Target, a DUF4351 domain-containing protein from Cyanophyceae: MKLSPLFSQRLEEATQSGKQEGRREILENLLVFRFGQLDDQLEVIIEQIMELPKEDLNRLILKLSSLSRDELLARFGGKN

Starting antibody Fv, with heavy (HC) and light (LC) chains each numbered sequentially: VH: EVQLVESGGGVVQPGRSLRLSCAASGFTFSKHAMHWVRQAPGRGLEWVAVISYDGGYTHYVDSVKGRFTISRDNSKNTLYLQMNSLRAEDTAVYFCASIPIDGFPYKGYWGQGTLVTVSS VL: DIQMTQSPSSLSASVGDRVTITCRASQSVSNFLNWYQQKPGKAPNLLIFAASKLQSGVPSRFSGSGSGTEFTLTISSLQPEDFAAYYCLQFRRAPNTFGQGTRLEIK

Folding the sequences together gives this model.
């Protein structure tokens, strides 16, 4: 499953501008689109994801639609 | 054309149950989180519940937790609300809705609502 | 929970007036803020999404501004069909919350 063309374009624009805030906004919008809203667990995930090197962050965002909530929590949120 | 059509409302006694349905068409239902919103007669809008695109995450307003269950069947493009232990304060028009997110091509849509009346 | 405080609760205005309605959030909702119009007996209609983006088909006299905690809906020149109830919605964090609404009435 892949991001819409509009999301891919916005991710590229935020990456070219170098704005951390733009990439965070894209990530937040994608998560709210998938899950309906943010919560405390998703906030922890966002903070961890935003600390990734930018290439790893971009790869993750592009694959985000194929990762479950449990998968995200296991990788970034301390789910046990 | 996008449509959201609620059904299953009616008049019931306190303590009874109802199941609402929302039939969706004209968009890719399985890619969107879906919401229930209600409006008591003469009152404002109250958000009730959300379900994630795959059904794996739900959240509810405190006043319905433990009594209402939101669910979806993506193969039938249908959203549900199971309402148990109904109370008079649950009397409202219930809408299903999608919320538009910046960066996605789909618009936010609302159904026309279904009336639930809880009275003796 | 994020509280949305909408003001005013009601407003009387004349056709042609400029009208401003505000919503304040108890904590940041970024741009996850929509504005809706609702006429009696009807479902709400989306006017503004992402705080400031005009929905397709909505007249340009409607505009939205703000981010974070303070948001404004403006109608630049009020028309007869604009007399309705107006609501903001935050959907950044569960539970999603509406403002209590503003009834806009003809003077």
């Amino acid at each position: 499953m892949k991001l819409s063309p509009l999301f891919s374009q916005r991710l590229e624009e935020a990456t070219q501008s170098g704005k951390q805030e733009g990439r965070r906004e894209i990530l937040e919008n994608l998560l709210v689109f998938r899950f309906g809203q943010l919560d405390d667990q998703l906030e922890v995930i966002i903070e961890q994801i935003m600390e990734l090197p930018k290439e790893d962050l971009n790869r993750l965002i592009l694959k985000l639609s194929s990762l479950s909530r449990d998968e995200l929590l296991a990788r970034f949120g301390g789910k046990n | 054309e996008v449509q959201l059509v609620e059904s299953g409302g009616g008049v019931v006694q306190p303590g009874r149950s109802l199941r609402l349905s929302c039939a969706a068409s004209g968009f890719t239902f399985s890619k969107h989180a879906m919401h229930w919103v209600r409006q008591a007669p003469g009152r404002g809008l109250e958000w009730v519940a959300v379900i994630s695109y795959d059904g794996g995450y739900t959240h509810y307003v405190d006043s319905v937790k433990g009594r209402f269950t939101i669910s979806r069947d993506n193969s039938k493009n249908t959203l549900y609300l199971q309402m148990n232990s109904l109370r008079a304060e649950d009397t409202a028009v219930y809408f299903c809705a999608s919320i538009p997110i910046d960066g996605f091509p789909y618009k936010g849509y609302w159904g026309q609502g279904t009336l639930v009346t809880v009275s003796s | 929970d994020i509280q949305m405080t909408q003001s005013p609760s009601s407003l009387s205005a004349s056709v042609g007036d400029r009208v401003t309605i505000t919503c304040r959030a108890s904590q940041s909702v970024s741009n996850f803020l929509n504005w809706y119009q609702q006429k009696p007996g009807k479902a709400p209609n989306l006017l503004i999404f992402a705080a400031s983006k005009l929905q397709s088909g909505v007249p340009s006299r409607f505009s939205g501004s703000g981010s974070g905690t303070e948001f404004t809906l403006t109608i630049s020149s009020l028309q007869p069909e604009d007399f309705a109830a107006y609501y903001c919605l935050q959907f950044r964090r569960a539970p999603n919350t509406f403002g209590q609404g503003t009834r806009l009435e003809i003077k």

All structures and binding effects here are computed, and it would take experiments to confirm them.

After S to H at HC position 52, I to S at HC position 101 and F to G at HC position 104, the binder is predicted to bind much as before. The two smaller side chains give up packing on target F7, N29, L30, V32 and F33. HC H52 gains a hydrogen bond to the target R34 backbone, while HC Y53 loses its own. Either the lost packing matters little or the histidine compensates. The starting design remains the parent sequence.

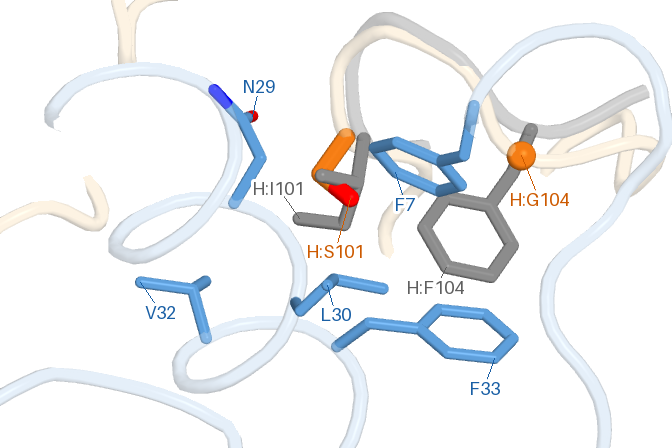
F to G at HC position 104 and I to S at HC position 101, with old side chains gray, new ones orange, and target F7, N29 and F33 blue. Dashes in these pictures mark polar contacts in a single prediction; the description keeps to bonds found in a majority of the models.

As long as F to Y at LC position 32 and K to G at LC position 53 are included, the binder is expected to underperform the parent sequence. LC F32 normally lies against target E28, N29 and V32, while LC K53 sits near the similarly charged target R10. Removing that repulsion sounds helpful, but the mutant has no reliable bound model to explain the loss.

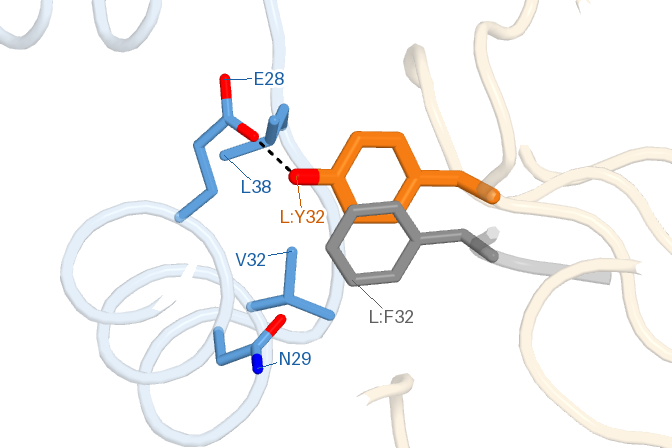
F to Y at LC position 32, near target E28, N29 and V32.

Combining G to I at HC position 103 with N to S at LC position 96 is favorable for predicted binding. Both old residues only graze the target. HC I103 now rests against target F7, N29 and L30, and its backbone hydrogen bonds to S4. LC S96 hydrogen bonds to target Q37. Either the hydrophobic cover or the polar pairing could be responsible, and both swaps carry forward.

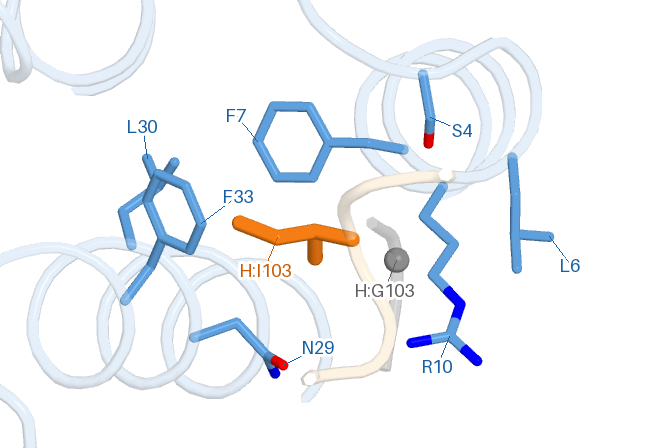
G to I at HC position 103, among target S4, F7, N29 and L30.

It seems that Y to W at HC position 57 and N to H at LC position 31, when placed in the parent sequence, are inconsequential for modelled binding. Tryptophan reproduces tyrosine's hydrogen bond to target D39 and its packing on D39 and R69. LC position 31 only brushes target E25 either way. Neither swap is kept.

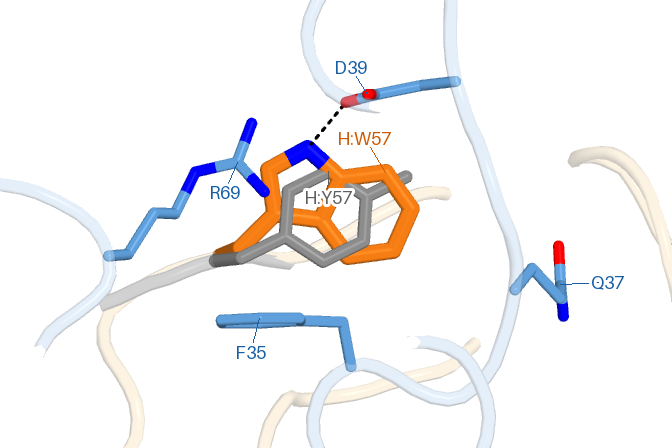
Y to W at HC position 57, beside target D39 and R69.

As for A to G at HC position 33 with S to M at LC position 96, this mutant is predicted to bind far more loosely. It removes the methyl group touching target F35 and the hydroxyl that bonds to target Q37. Glycine may also loosen its loop, but without a dependable structure the blame cannot be assigned.

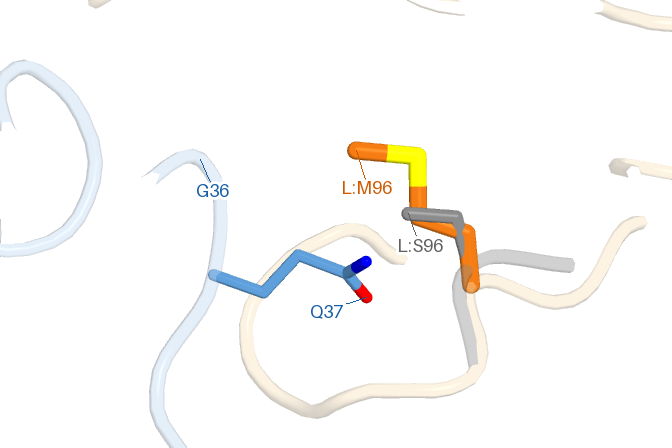
S to M at LC position 96, by target G36 and Q37.

Where Y to K at HC position 57 and I to D at HC position 101 are made, computed affinity slips. HC K57 loses the hydrogen bond to target D39 and puts a positive charge beside R69. HC D101 trades packing on target F33 for a hydrogen bond to its backbone. Charge repulsion and the cost of partly burying a carboxylate are both plausible causes.

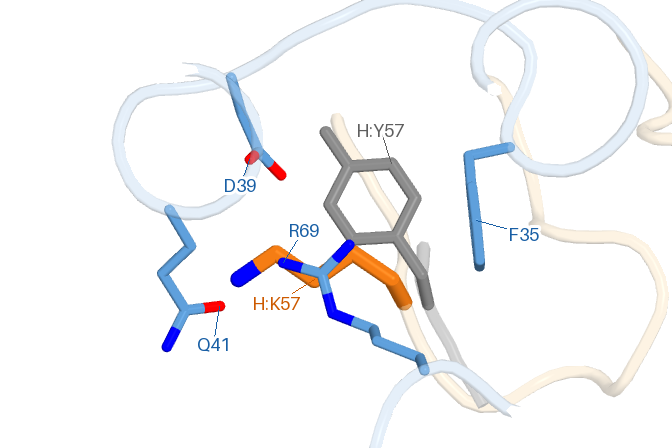
Y to K at HC position 57, near target D39 and R69.

After F to L at LC position 91 and A to L at LC position 94, predicted binding is much weaker. In the parent sequence, LC F91 leans on target V32, and LC A94 makes backbone hydrogen bonds to target Q37 and L38. Leucine might fall short at the first site or crowd the second, though the mutant cannot be placed well enough to tell.

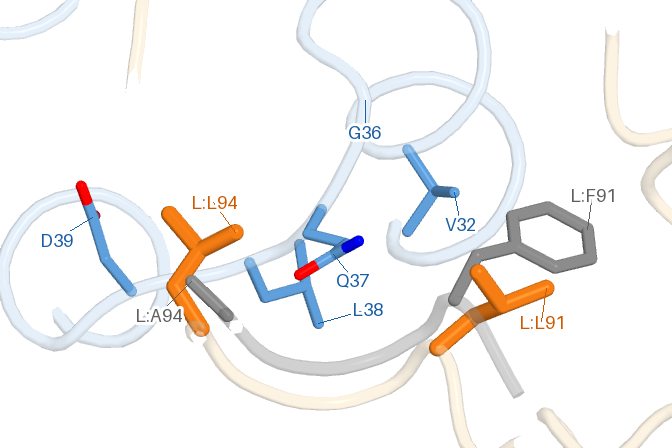
F to L at LC position 91 and A to L at LC position 94, with target V32, Q37 and L38.

With F to R at HC position 104 and F to M at LC position 91 included, the binder is expected to fall far behind the parent sequence. HC R104 gives up packing on target M1 and F33, and LC M91 hardly reaches target V32. Since the first mutant tolerates losing HC F104, the missing LC ring or the added charge is the likelier culprit.

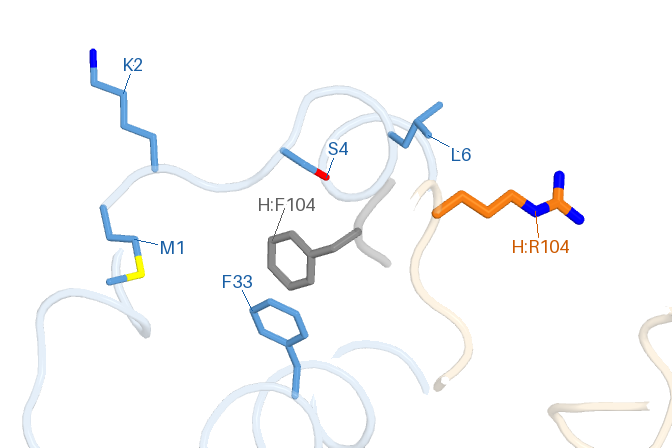
F to R at HC position 104, near target M1, S4 and F33.

Together, H to W at HC position 32, S to G at LC position 30 and R to V at LC position 92 are strongly unfavorable for predicted binding. No trustworthy complex emerges, but valine cannot replace the salt bridges from LC R92 to target E28 and E43. Tryptophan may also be too bulky where HC H32 meets target F33. LC S30 has little contact to lose.

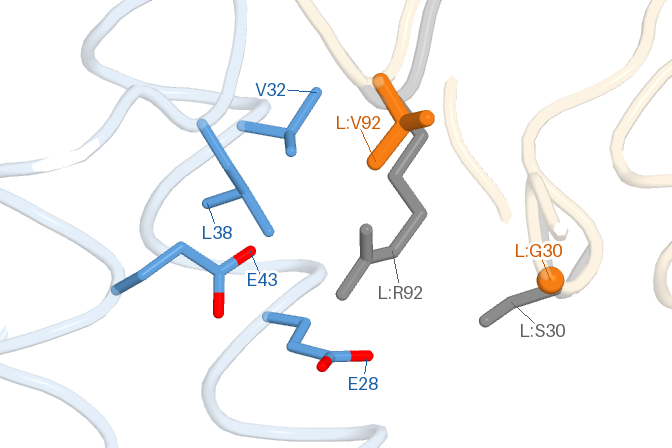
R to V at LC position 92 and S to G at LC position 30, with target E28 and E43.

It seems that D to N at HC position 54, plus F to Y at both LC positions 32 and 91, is unfavorable to modelled binding. LC Y32 hydrogen bonds to target E28 and N29 where phenylalanine packs against them, and both tyrosines still meet target V32. HC position 54 has no stable contact either way. These contacts don't explain the drop, although stripping water from hydroxyls can cost more than new hydrogen bonds repay.

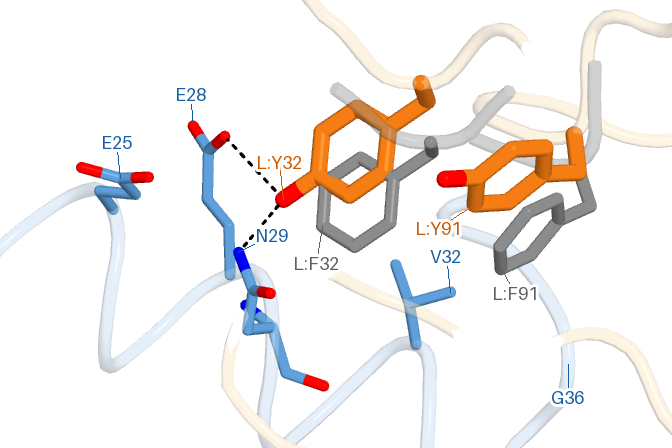
F to Y at LC positions 32 and 91, around target E28, N29 and V32.

Regarding I to L at HC position 101 with F to E at LC position 91, the prediction is looser binding. HC L101 shifts from target N29 to V32 while keeping F33. LC E91 scarcely meets target V32, and LC S96 loses its backbone hydrogen bond to target Q37. A carboxylate is probably a poor substitute for a ring beside valine.

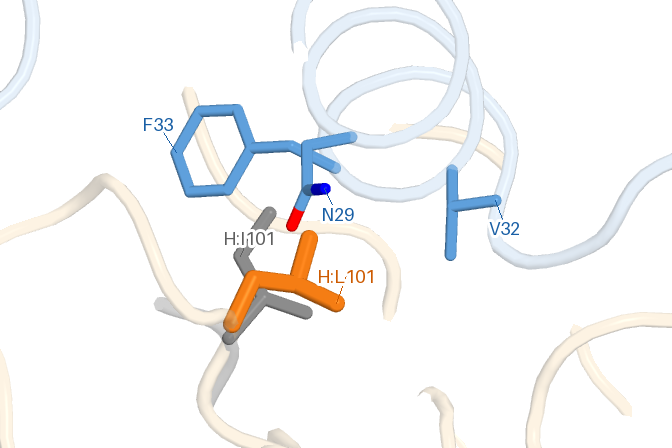
I to L at HC position 101, against target N29, V32 and F33.

Where H to V at HC position 32 and R to D at LC position 92 are made, predicted affinity falls sharply. Aspartate would face target E28 and E43, turning attraction into repulsion, and valine may alter the packing on target F33. Both are inferences from the parent sequence, since this mutant's placement is uncertain.

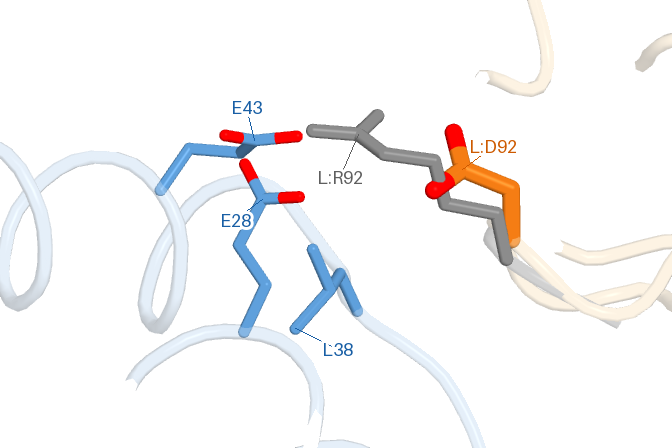
R to D at LC position 92, overlaid on the parent sequence's pose near target E28, L38 and E43.

After D to K at HC position 102 and R to L at LC position 92, the binder is predicted to bind more loosely. HC position 102 switches salt bridge partners from target R10 to E25. LC L92 keeps the backbone hydrogen bond and packing with target L38 but loses the bridges to E28 and E43. That suggests the arginine's charge matters beyond its bulk.

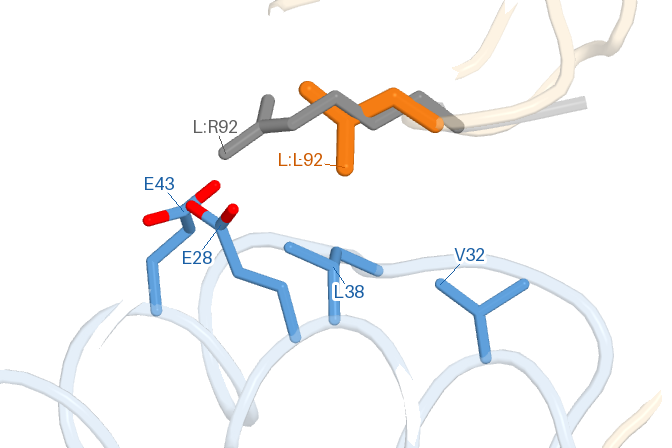
R to L at LC position 92, beside target E28, L38 and E43.

As long as S to R at HC position 52 and P to D at LC position 95 are included, the binder is expected to trail the parent sequence badly. HC S52 sits against target F35, where arginine may not fit. LC P95 only skims target Q37 but could hold its loop in shape. There is no convincing bound model to test either idea.

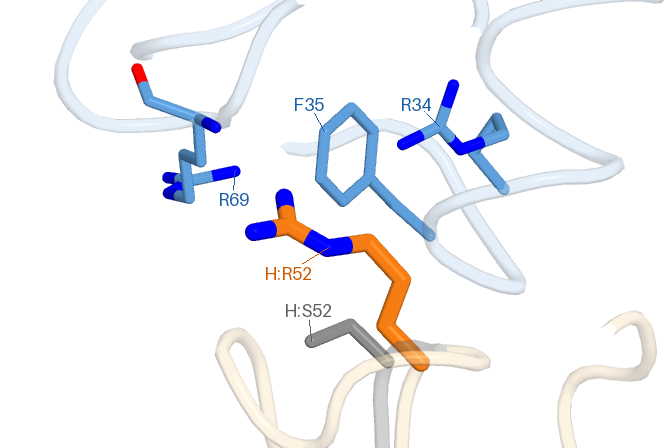
S to R at HC position 52, overlaid on the parent sequence's pose near target R34, F35 and R69.

Pairing Y to R at HC position 53 with I to G at HC position 103 is neutral for computed binding. HC R53 keeps the backbone hydrogen bond to target R34 despite their like charges, and reaches target M1. HC G103 gives up packing on target F7, N29 and L30, while HC H35 and HC I101 pick up G36 and V32. The isoleucine may be dispensable, or its loss offset. The parent sequence stays.

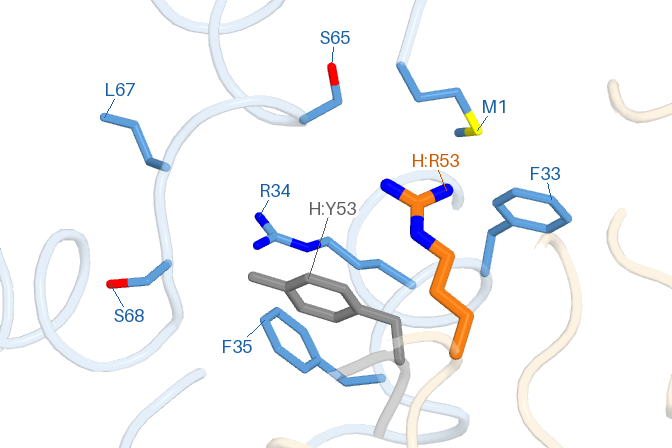
Y to R at HC position 53, near target M1, R34 and F35.

It seems that H to Q at HC position 32, I to V at HC position 101 and S to T at LC position 30 are jointly favorable to predicted binding. HC Q32 still meets target F33, HC V101 adds target V32 to N29 and F33, and LC T30 makes no lasting contact. The backbones of HC K31 and HC A33 gain hydrogen bonds to target R34 and F33, so that loop may seat better. All three swaps carry forward.

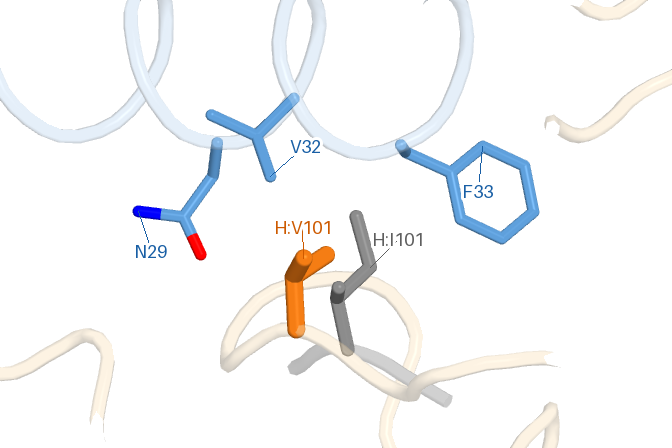
I to V at HC position 101, against target N29, V32 and F33.

As for Y to M at HC position 57 with S to L at LC position 96, this mutant is predicted to bind more tightly. HC M57 leaves target R69 for F35 and L42, hydrophobic partners that suit its flexible side chain. Target R69 now forms a salt bridge with HC D54, and its backbone bonds to HC Y53. LC L96 loses the hydrogen bond to target Q37, so the contacts point toward methionine without proving it responsible. Both swaps are kept.

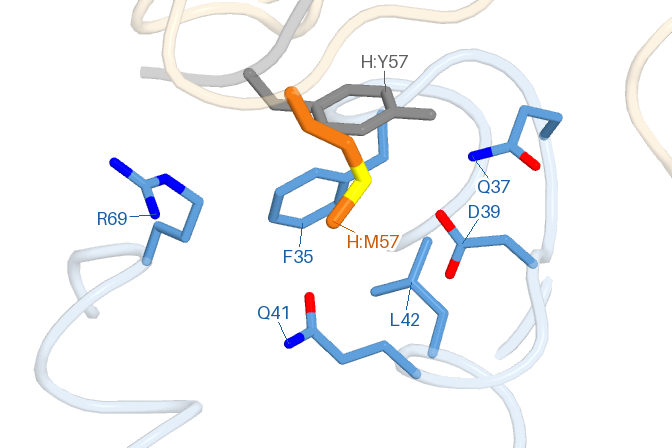
Y to M at HC position 57, among target F35, L42 and R69.

That mutant is the best overall, with a confidently modelled interface and far better predicted binding than the start. It carries HC Q32, M57, V101 and I103, plus LC T30 and L96.

Final sequence: VH: EVQLVESGGGVVQPGRSLRLSCAASGFTFSKQAMHWVRQAPGRGLEWVAVISYDGGMTHYVDSVKGRFTISRDNSKNTLYLQMNSLRAEDTAVYFCASIPVDIFPYKGYWGQGTLVTVSS VL: DIQMTQSPSSLSASVGDRVTITCRASQSVTNFLNWYQQKPGKAPNLLIFAASKLQSGVPSRFSGSGSGTEFTLTISSLQPEDFAAYYCLQFRRAPLTFGQGTRLEIK

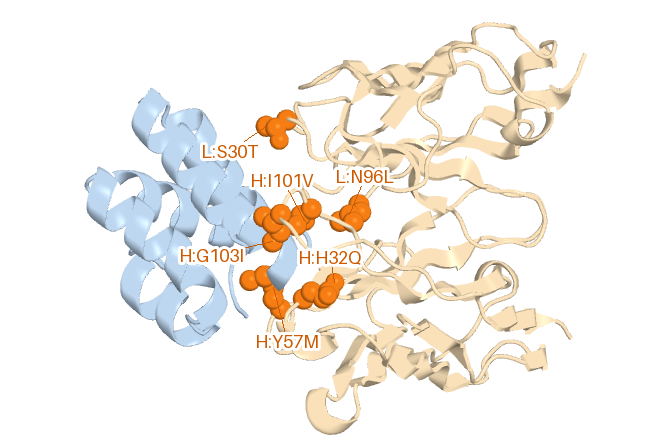
The final complex, with the target pale blue, the binder pale orange and side chains that differ from the start as orange spheres.

Against this target, the predictions favor hydrophobic packing around target V32, F33 and F35, backbone hydrogen bonds to F33, R34 and L38, and complementary charges nearby. Keep arginine at LC position 92 for target E28 and E43, and phenylalanine at LC positions 32 and 91 over target V32. Every mutant changing one of these fares worse, though always alongside other swaps.

The favored HC has a compact valine at position 101, glutamine at 32 against target F33, and methionine at 57 reaching target F35 and L42. HC I103 covers target F7 and L30 but may be optional, and LC position 96 need not be polar. HC D54, HC D102 and LC R93 pair with target R69, R10 and D40, respectively.

The predictions argue against acidic residues at LC positions 91 and 92 or HC position 101, lysine beside target R69, and added hydroxyls on the LC rings. Treat the small residues HC A33, HC S52, LC A94 and LC P95 cautiously too, since each is changed in a mutant with much weaker predicted binding.